# A nanobody against a BIG2 domain-containing protein

The target was a BIG2 domain-containing protein from an Armatimonadota bacterium.

Target sequence: MSETQYWDVFPKSIKVSKVAYPVSVSLTLRGTPRGTVIFESANTGVATVSAEGVVSLGTTLGGSEITVYDSDDRDSVRFVRVEVVEYGKSDIQVS

Starting nanobody, numbered sequentially along the chain: EVQLVESGGGLVQTGGSLRLSCTASGSISSFDIMGWYRQVPGTQYELVAGIGFGDYKFYEDSVKGRFTISRDNAKNTLYLQMNSLKPEDTGMYYCAGARRSENKMSWGQGTQVTVSS

Co-folded model of the target and the binder:
Amino acid sequence: MSETQYWDVFPKSIKVSKVAYPVSVSLTLRGTPRGTVIFESANTGVATVSAEGVVSLGTTLGGSEITVYDSDDRDSVRFVRVEVVEYGKSDIQVS
Amino acid sequence: EVQLVESGGGLVQTGGSLRLSCTASGSISSFDIMGWYRQVPGTQYELVAGIGFGDYKFYEDSVKGRFTISRDNAKNTLYLQMNSLKPEDTGMYYCAGARRSENKMSWGQGTQVTVSS
Repeated sequence: MSETQYWDVFPKSIKVSKVAYPVSVSLTLRGTPRGTVIFESANTGVATVSAEGVVSLGTTLGGSEITVYDSDDRDSVRFVRVEVVEYGKSDIQVS
Repeated sequence: EVQLVESGGGLVQTGGSLRLSCTASGSISSFDIMGWYRQVPGTQYELVAGIGFGDYKFYEDSVKGRFTISRDNAKNTLYLQMNSLKPEDTGMYYCAGARRSENKMSWGQGTQVTVSS
């Protein structure tokens, strides 16, 4: 039985207004995964993510999911929701 | 716990087509993200195609225009249609899915795709 190791990524949700473009948000790693973290965006038209965890808006309205996994434990995964909307009450919302 | 089982792999010539299927033992609609990954031995897993939140479909750049991901919730099946196959597409293809609330990804056992030149 492998020992569970706390780690997580924040924020869990990013919502931005397209009129705030250009915008980027750095993801923060808490705790220690077994290996390195790998970031992937489900919809690179909406948002891209760098190897360092910097999320940048694309040109497409809609949603994407950033998947964050542990290179040494393929079952261990975290998610960050990204939404790009045409209008919002603020330029950037994170939670 | 939902089990994922891939099928449809095989040997095919360059330019050929294959359709991969991934059948779930439970409701496939319970997954928030599903996708196909591939691995050549000695390398890391590579995301090939996926369906994410809001039913957005995404593809690795090297397969765009050639591969199509889809799912049929009534049949609990995720598909990958692979056209214009190249030797570089050779690898073990895995179906994977995750629920956001569990911080855990479920994987199938894989199906081999081999593209001969």

All structures, and all judgments of whether a change raised, lowered or preserved binding, were computed rather than measured.

## The CDR loops around target Glu65

The first candidate combined Phe53Ile and Tyr56Trp in CDR2, and its predicted affinity was lower. Phe53 had rested against target Glu65 and Arg81, while Tyr56 lay against target Asn43 and Gly63 and hydrogen-bonded to the Gly63 backbone. The candidate could not be placed reliably, and either change in shape might have been responsible.

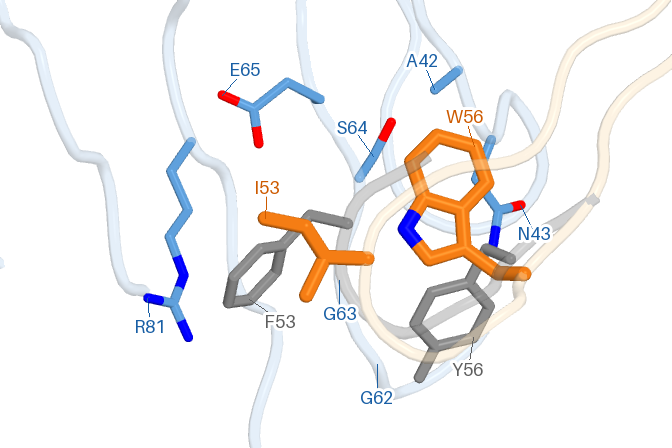
Phe53Ile and Tyr56Trp laid onto the parent pose near target Asn43, Gly63, Glu65 and Arg81, with old side chains gray, new ones orange and target residues blue. Each close-up shows one of several predicted models, with close polar atoms joined by dashes; the text follows the consensus of the predictions, so the two can differ.

Arg100Val with Asn103Lys, in CDR3, also came out behind in the prediction. Arg100 had formed a salt bridge with target Glu65, hydrogen-bonded to the Lys12 backbone and touched Phe79. Binder Asn103 had paired backbones with target Val77 and leaned on Arg78. No dependable pose emerged, though a lysine beside that arginine might have been repelled.

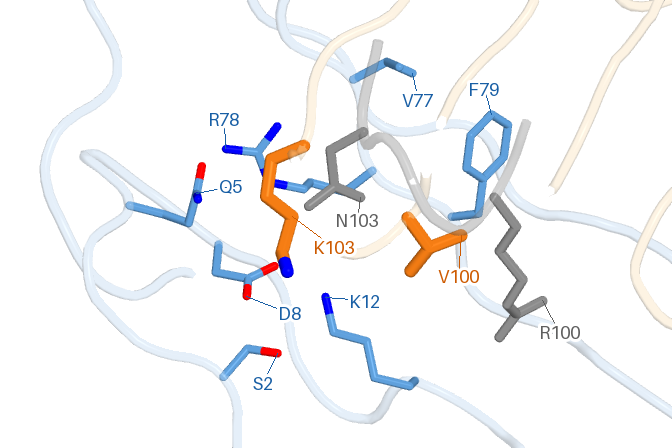
Arg100Val and Asn103Lys near target Lys12, Val77, Arg78 and Phe79.

Ile33Thr, in CDR1, was predicted to be damaging. The isoleucine had nestled against target Glu65 and Phe79. Smaller, more polar threonine probably covered the aromatic ring less well, although the pose was too uncertain to show this.

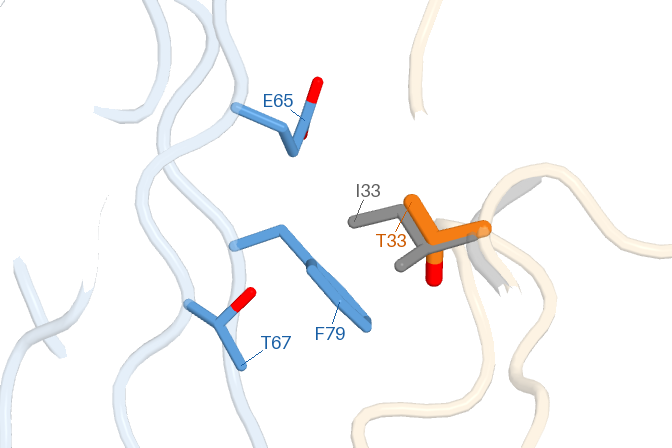
Ile33Thr laid onto the parent pose near target Glu65, Thr67 and Phe79.

With Gly52Leu and Tyr56Asn in CDR2, predicted affinity fell. Gly52 had made no lasting target contact, whereas Tyr56 had reached target Asn43 and Gly63. Leucine might have crowded the loop, or asparagine might have been too short, but the unresolved pose left both possibilities open.

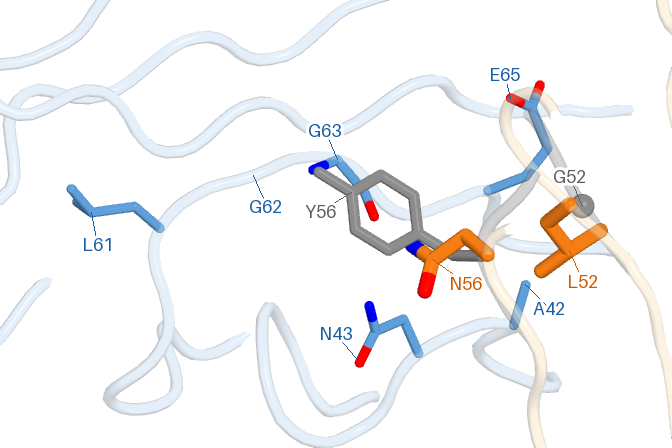
Gly52Leu and Tyr56Asn laid onto the parent pose near target Asn43, Gly63 and Glu65.

## CDR3 along target Arg74 to Phe79

Asn103Pro lowered predicted affinity. Proline lacks an amide hydrogen and restricts the chain, so it plausibly disrupted the backbone pairing between Asn103 and target Val77. No trustworthy pose was found.

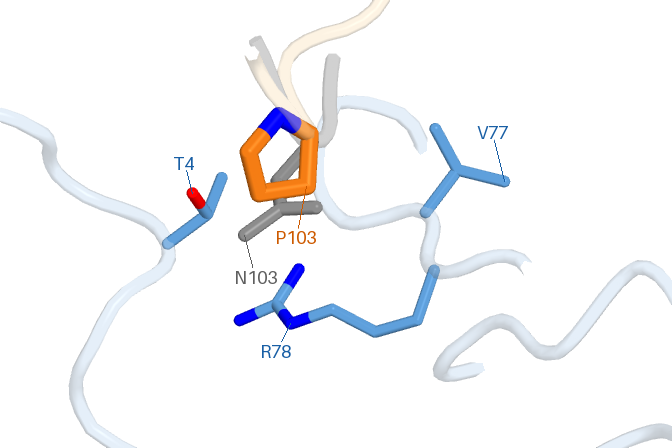
Asn103Pro near target Thr4, Val77 and Arg78.

Glu102Asp was predicted to be tolerated, with essentially no change. Neither acidic side chain kept a steady hold on the target, and the starting nanobody remained the parent sequence.

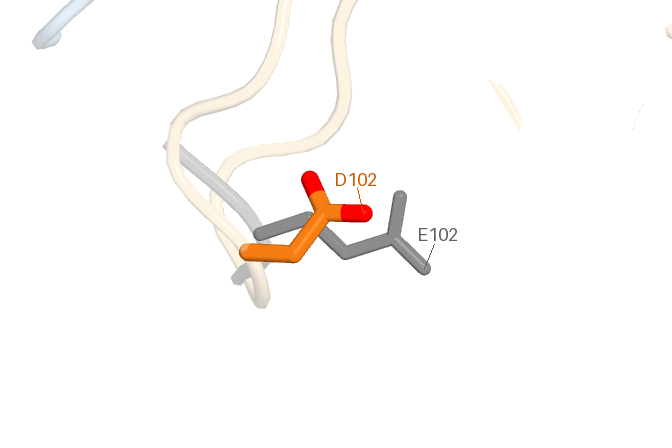
Glu102Asp, with no target residue close enough to be drawn.

Met105Arg came out ahead in the prediction and became the parent sequence. Methionine had touched target Val77 and paired backbones with Asp75. Arginine kept these interactions, added packing against target Tyr69 and Asp75, and hydrogen-bonded to the Arg74 backbone. Its long stem and positively charged tip seemed to suit a site offering both nonpolar surface and oxygen atoms.

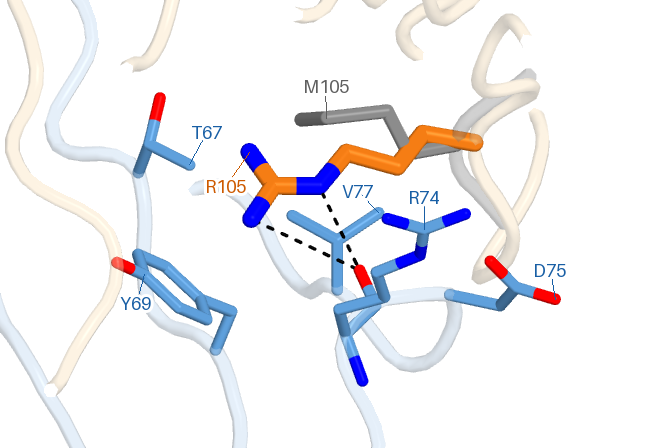
Met105Arg near target Tyr69, Arg74, Asp75 and Val77.

With Arg105Tyr, predicted affinity fell sharply, and the binder had no convincing placement. A rigid ring probably could not follow the path that flexible arginine, and methionine before it, had taken past target Val77.

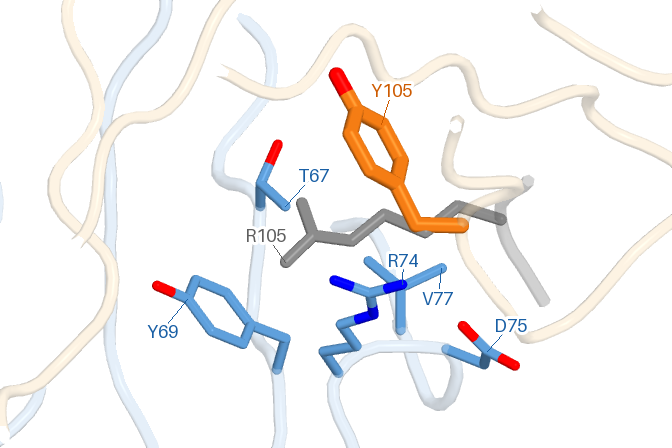
Arg105Tyr laid onto the parent pose near target Tyr69, Arg74, Asp75 and Val77.

Asn103Ile together with Lys104Tyr was predicted to be severely damaging. Asn103 had sat against target Val77 and Arg78, while binder Lys104 only grazed target Asp75 and Val77. Bulkier, less polar residues might have disturbed the backbone pairing here, but the pose was uncertain and neither substitution was tested alone.

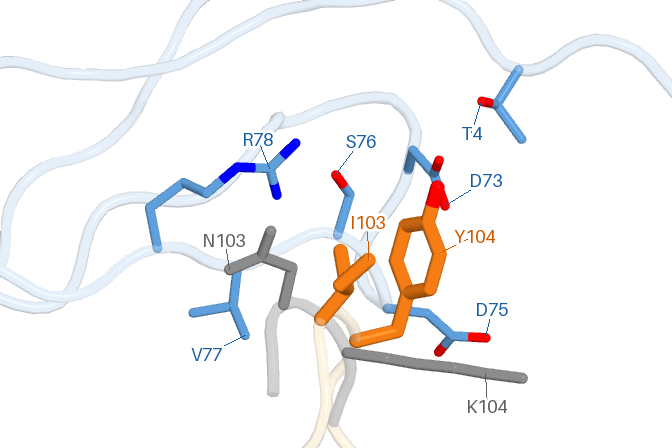
Asn103Ile and Lys104Tyr laid onto the parent pose near target Asp75, Val77 and Arg78.

Predicted affinity decreased for Arg99Tyr with Asn103Gly. Arg99 had only brushed target Phe79. Glycine removed the side chain that met target Arg78 and might have loosened the loop, though without a reliable pose the tyrosine could not be excluded as the cause.

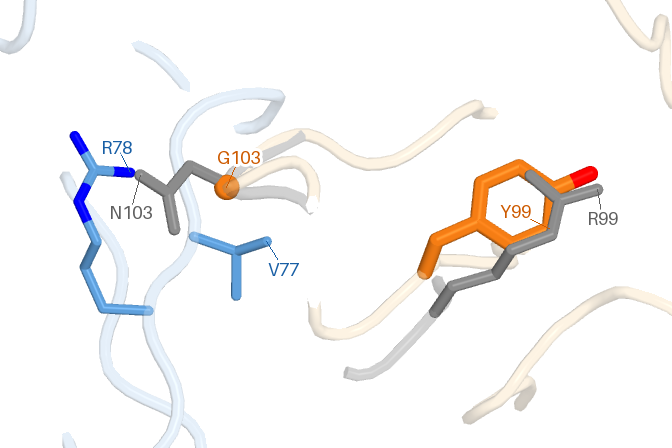
Arg99Tyr and Asn103Gly near target Val77 and Arg78.

## The patches at target Ala42 and Gln5

For Phe58Asn in CDR2 with Asn103Asp in CDR3, predicted affinity rose, and both entered the parent sequence. Phe58 had packed against target Ala42, whereas asparagine merely skimmed Ser41 and Ala42. Binder Asp103 retained the contacts with target Val77 and Arg78, and added hydrogen bonds to Gln5 and, through a backbone interaction, to Arg78. Aspartate is shaped like asparagine and its charge could complement Arg78, but its contribution was not isolated.

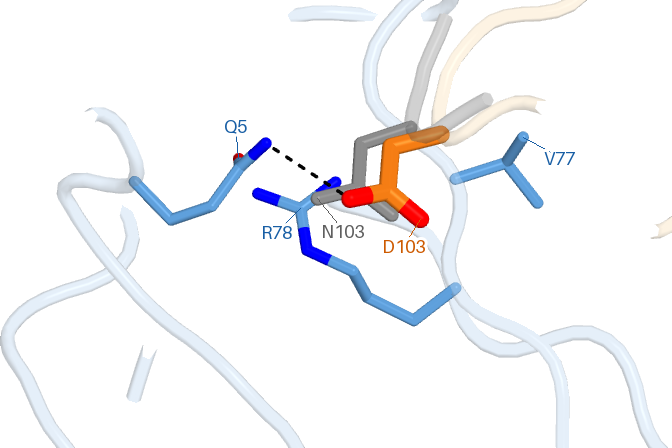
Asn103Asp near target Gln5, Val77 and Arg78.

Lys57Pro, in CDR2, left predicted affinity about level. Neither residue engaged the target consistently. Neighboring binder Asn58 gained a hydrogen bond to target Thr44 without evident benefit, and the proline was not kept.

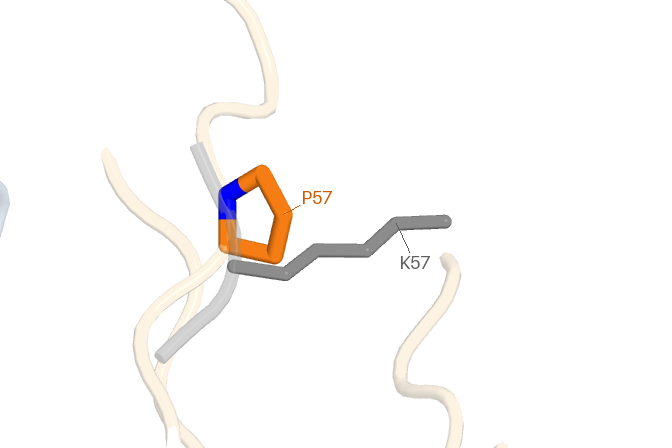
Lys57Pro, with no target residue close enough to be drawn.

Glu102Asp was tried on the updated parent sequence, where it was predicted to be advantageous and was retained. Glutamate had lightly touched target Val77 and Phe79, while aspartate made no steady contact. Binder Asn58 gained a hydrogen bond to target Thr44, but binder Asp103 lost its Gln5 contacts and the backbone hydrogen bond to Arg78. These shifts did not explain the improvement.

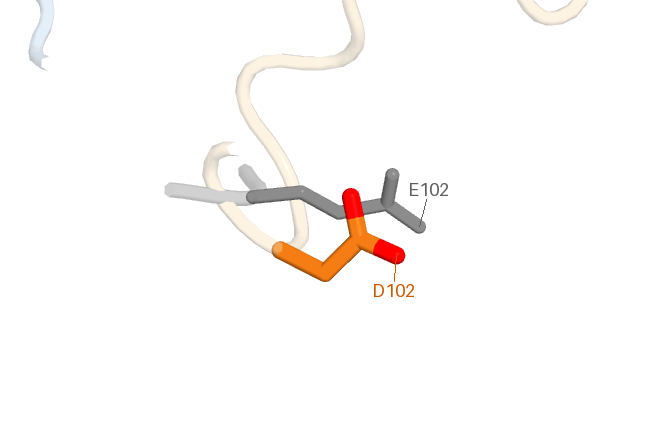
Glu102Asp in the updated parent sequence, with no target residue near enough to show.

## Across the face from target Asn43 to Phe79

Arg105Ile came out far behind in the prediction, with no credible pose. Short, branched isoleucine presumably lacked the reach of arginine toward target Tyr69, and its side chain could not hydrogen-bond to the Arg74 backbone.

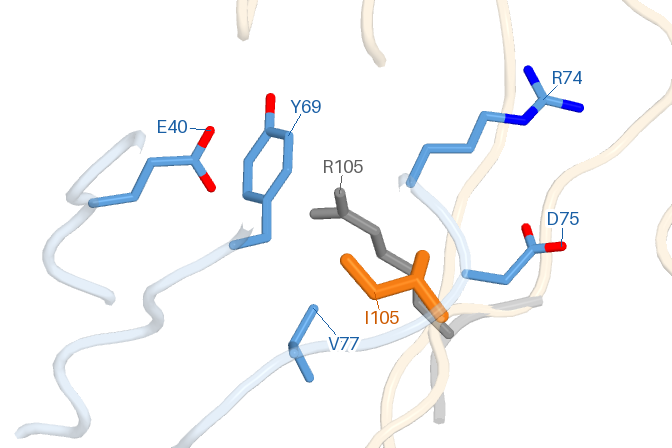
Arg105Ile laid onto the parent pose near target Tyr69, Arg74, Asp75 and Val77.

Tyr56Gln with Arg100Thr gave higher predicted affinity, and the pair was carried forward. Glutamine preserved the contact with target Asn43. Threonine stayed against target Phe79 but gave up the Glu65 salt bridge, which was evidently dispensable here. Elsewhere, binder Tyr37, Phe53 and Asn58 gained packing against target Tyr69, Glu65 and Ala42, respectively, while Asn58 lost its bond to Thr44. The smaller side chains might have let the surfaces settle together, though neither could be credited alone.

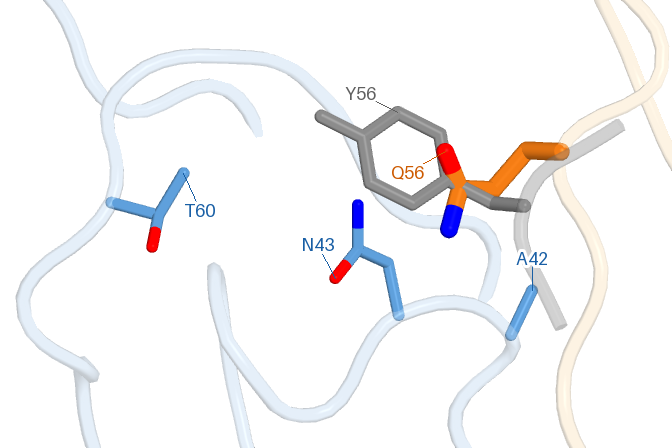
Tyr56Gln near target Ala42, Asn43 and Thr60.

Predicted affinity decreased steeply with Lys104Arg and Arg105Ser, and the pose became unreliable. Lys104 had hardly met the target, and its replacement kept the charge. The likelier cause was serine, too small to span target Tyr69, Asp75 and Val77 as Arg105 had.

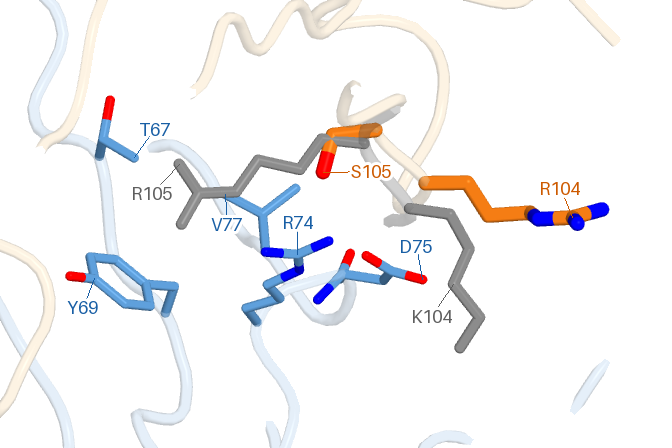
Lys104Arg and Arg105Ser laid onto the parent pose near target Tyr69, Arg74, Asp75 and Val77.

Ile33Asp was predicted to be highly damaging and yielded no dependable pose. It exchanged nonpolar packing on target Phe79 and Glu65 for a negative charge likely to repel that glutamate. As with threonine, a polar side chain seemed a poor match here.

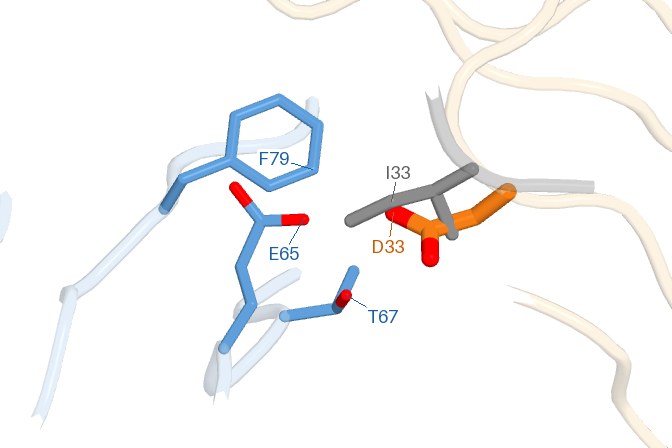
Ile33Asp laid onto the parent pose near target Glu65, Thr67 and Phe79.

## The whole interface

The best design carried Tyr56Gln, Phe58Asn, Arg100Thr, Glu102Asp, Asn103Asp and Met105Arg. It came out far ahead of the starting nanobody in the prediction, with a confidently modelled interface.

Final sequence: EVQLVESGGGLVQTGGSLRLSCTASGSISSFDIMGWYRQVPGTQYELVAGIGFGDQKNYEDSVKGRFTISRDNAKNTLYLQMNSLKPEDTGMYYCAGARTSDDKRSWGQGTQVTVSS

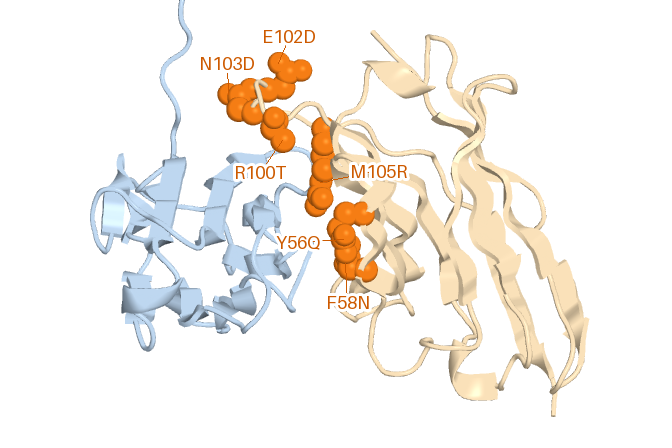
The final complex, with the target pale blue, the binder pale orange and side chains that differ from the start as orange spheres.

The predictions favored a CDR3 that paired its backbone with target Asp75 and Val77. At binder position 105, they preferred a long, flexible side chain, with arginine adding a hydrogen bond to the target Arg74 backbone. At binder position 103, they favored the compact, polar shape of asparagine or aspartate. In the final model, Asp103 again bonded to target Gln5 and Arg78, although it lay close to the like charge of Glu3.

Target Phe79 appeared to want nonpolar cover, supplied by binder Ile33 and Ala98 along with Thr100. Binder Phe53 rested on target Glu65, and the modest polar side chains of binder Gln56 and Asn58 sufficed at target Asn43 and Ala42. The framework contributed too, although it was never varied: binder Tyr37 and Leu47 met target Glu40, while binder Tyr45 and Trp107 held target Arg74.

The predictions argued against polar or acidic residues at binder position 33, proline at 103, and aromatic or short branched side chains at 105. Serine at 105 and lysine, isoleucine or glycine at 103 also looked unfavorable, but were tested only alongside other substitutions.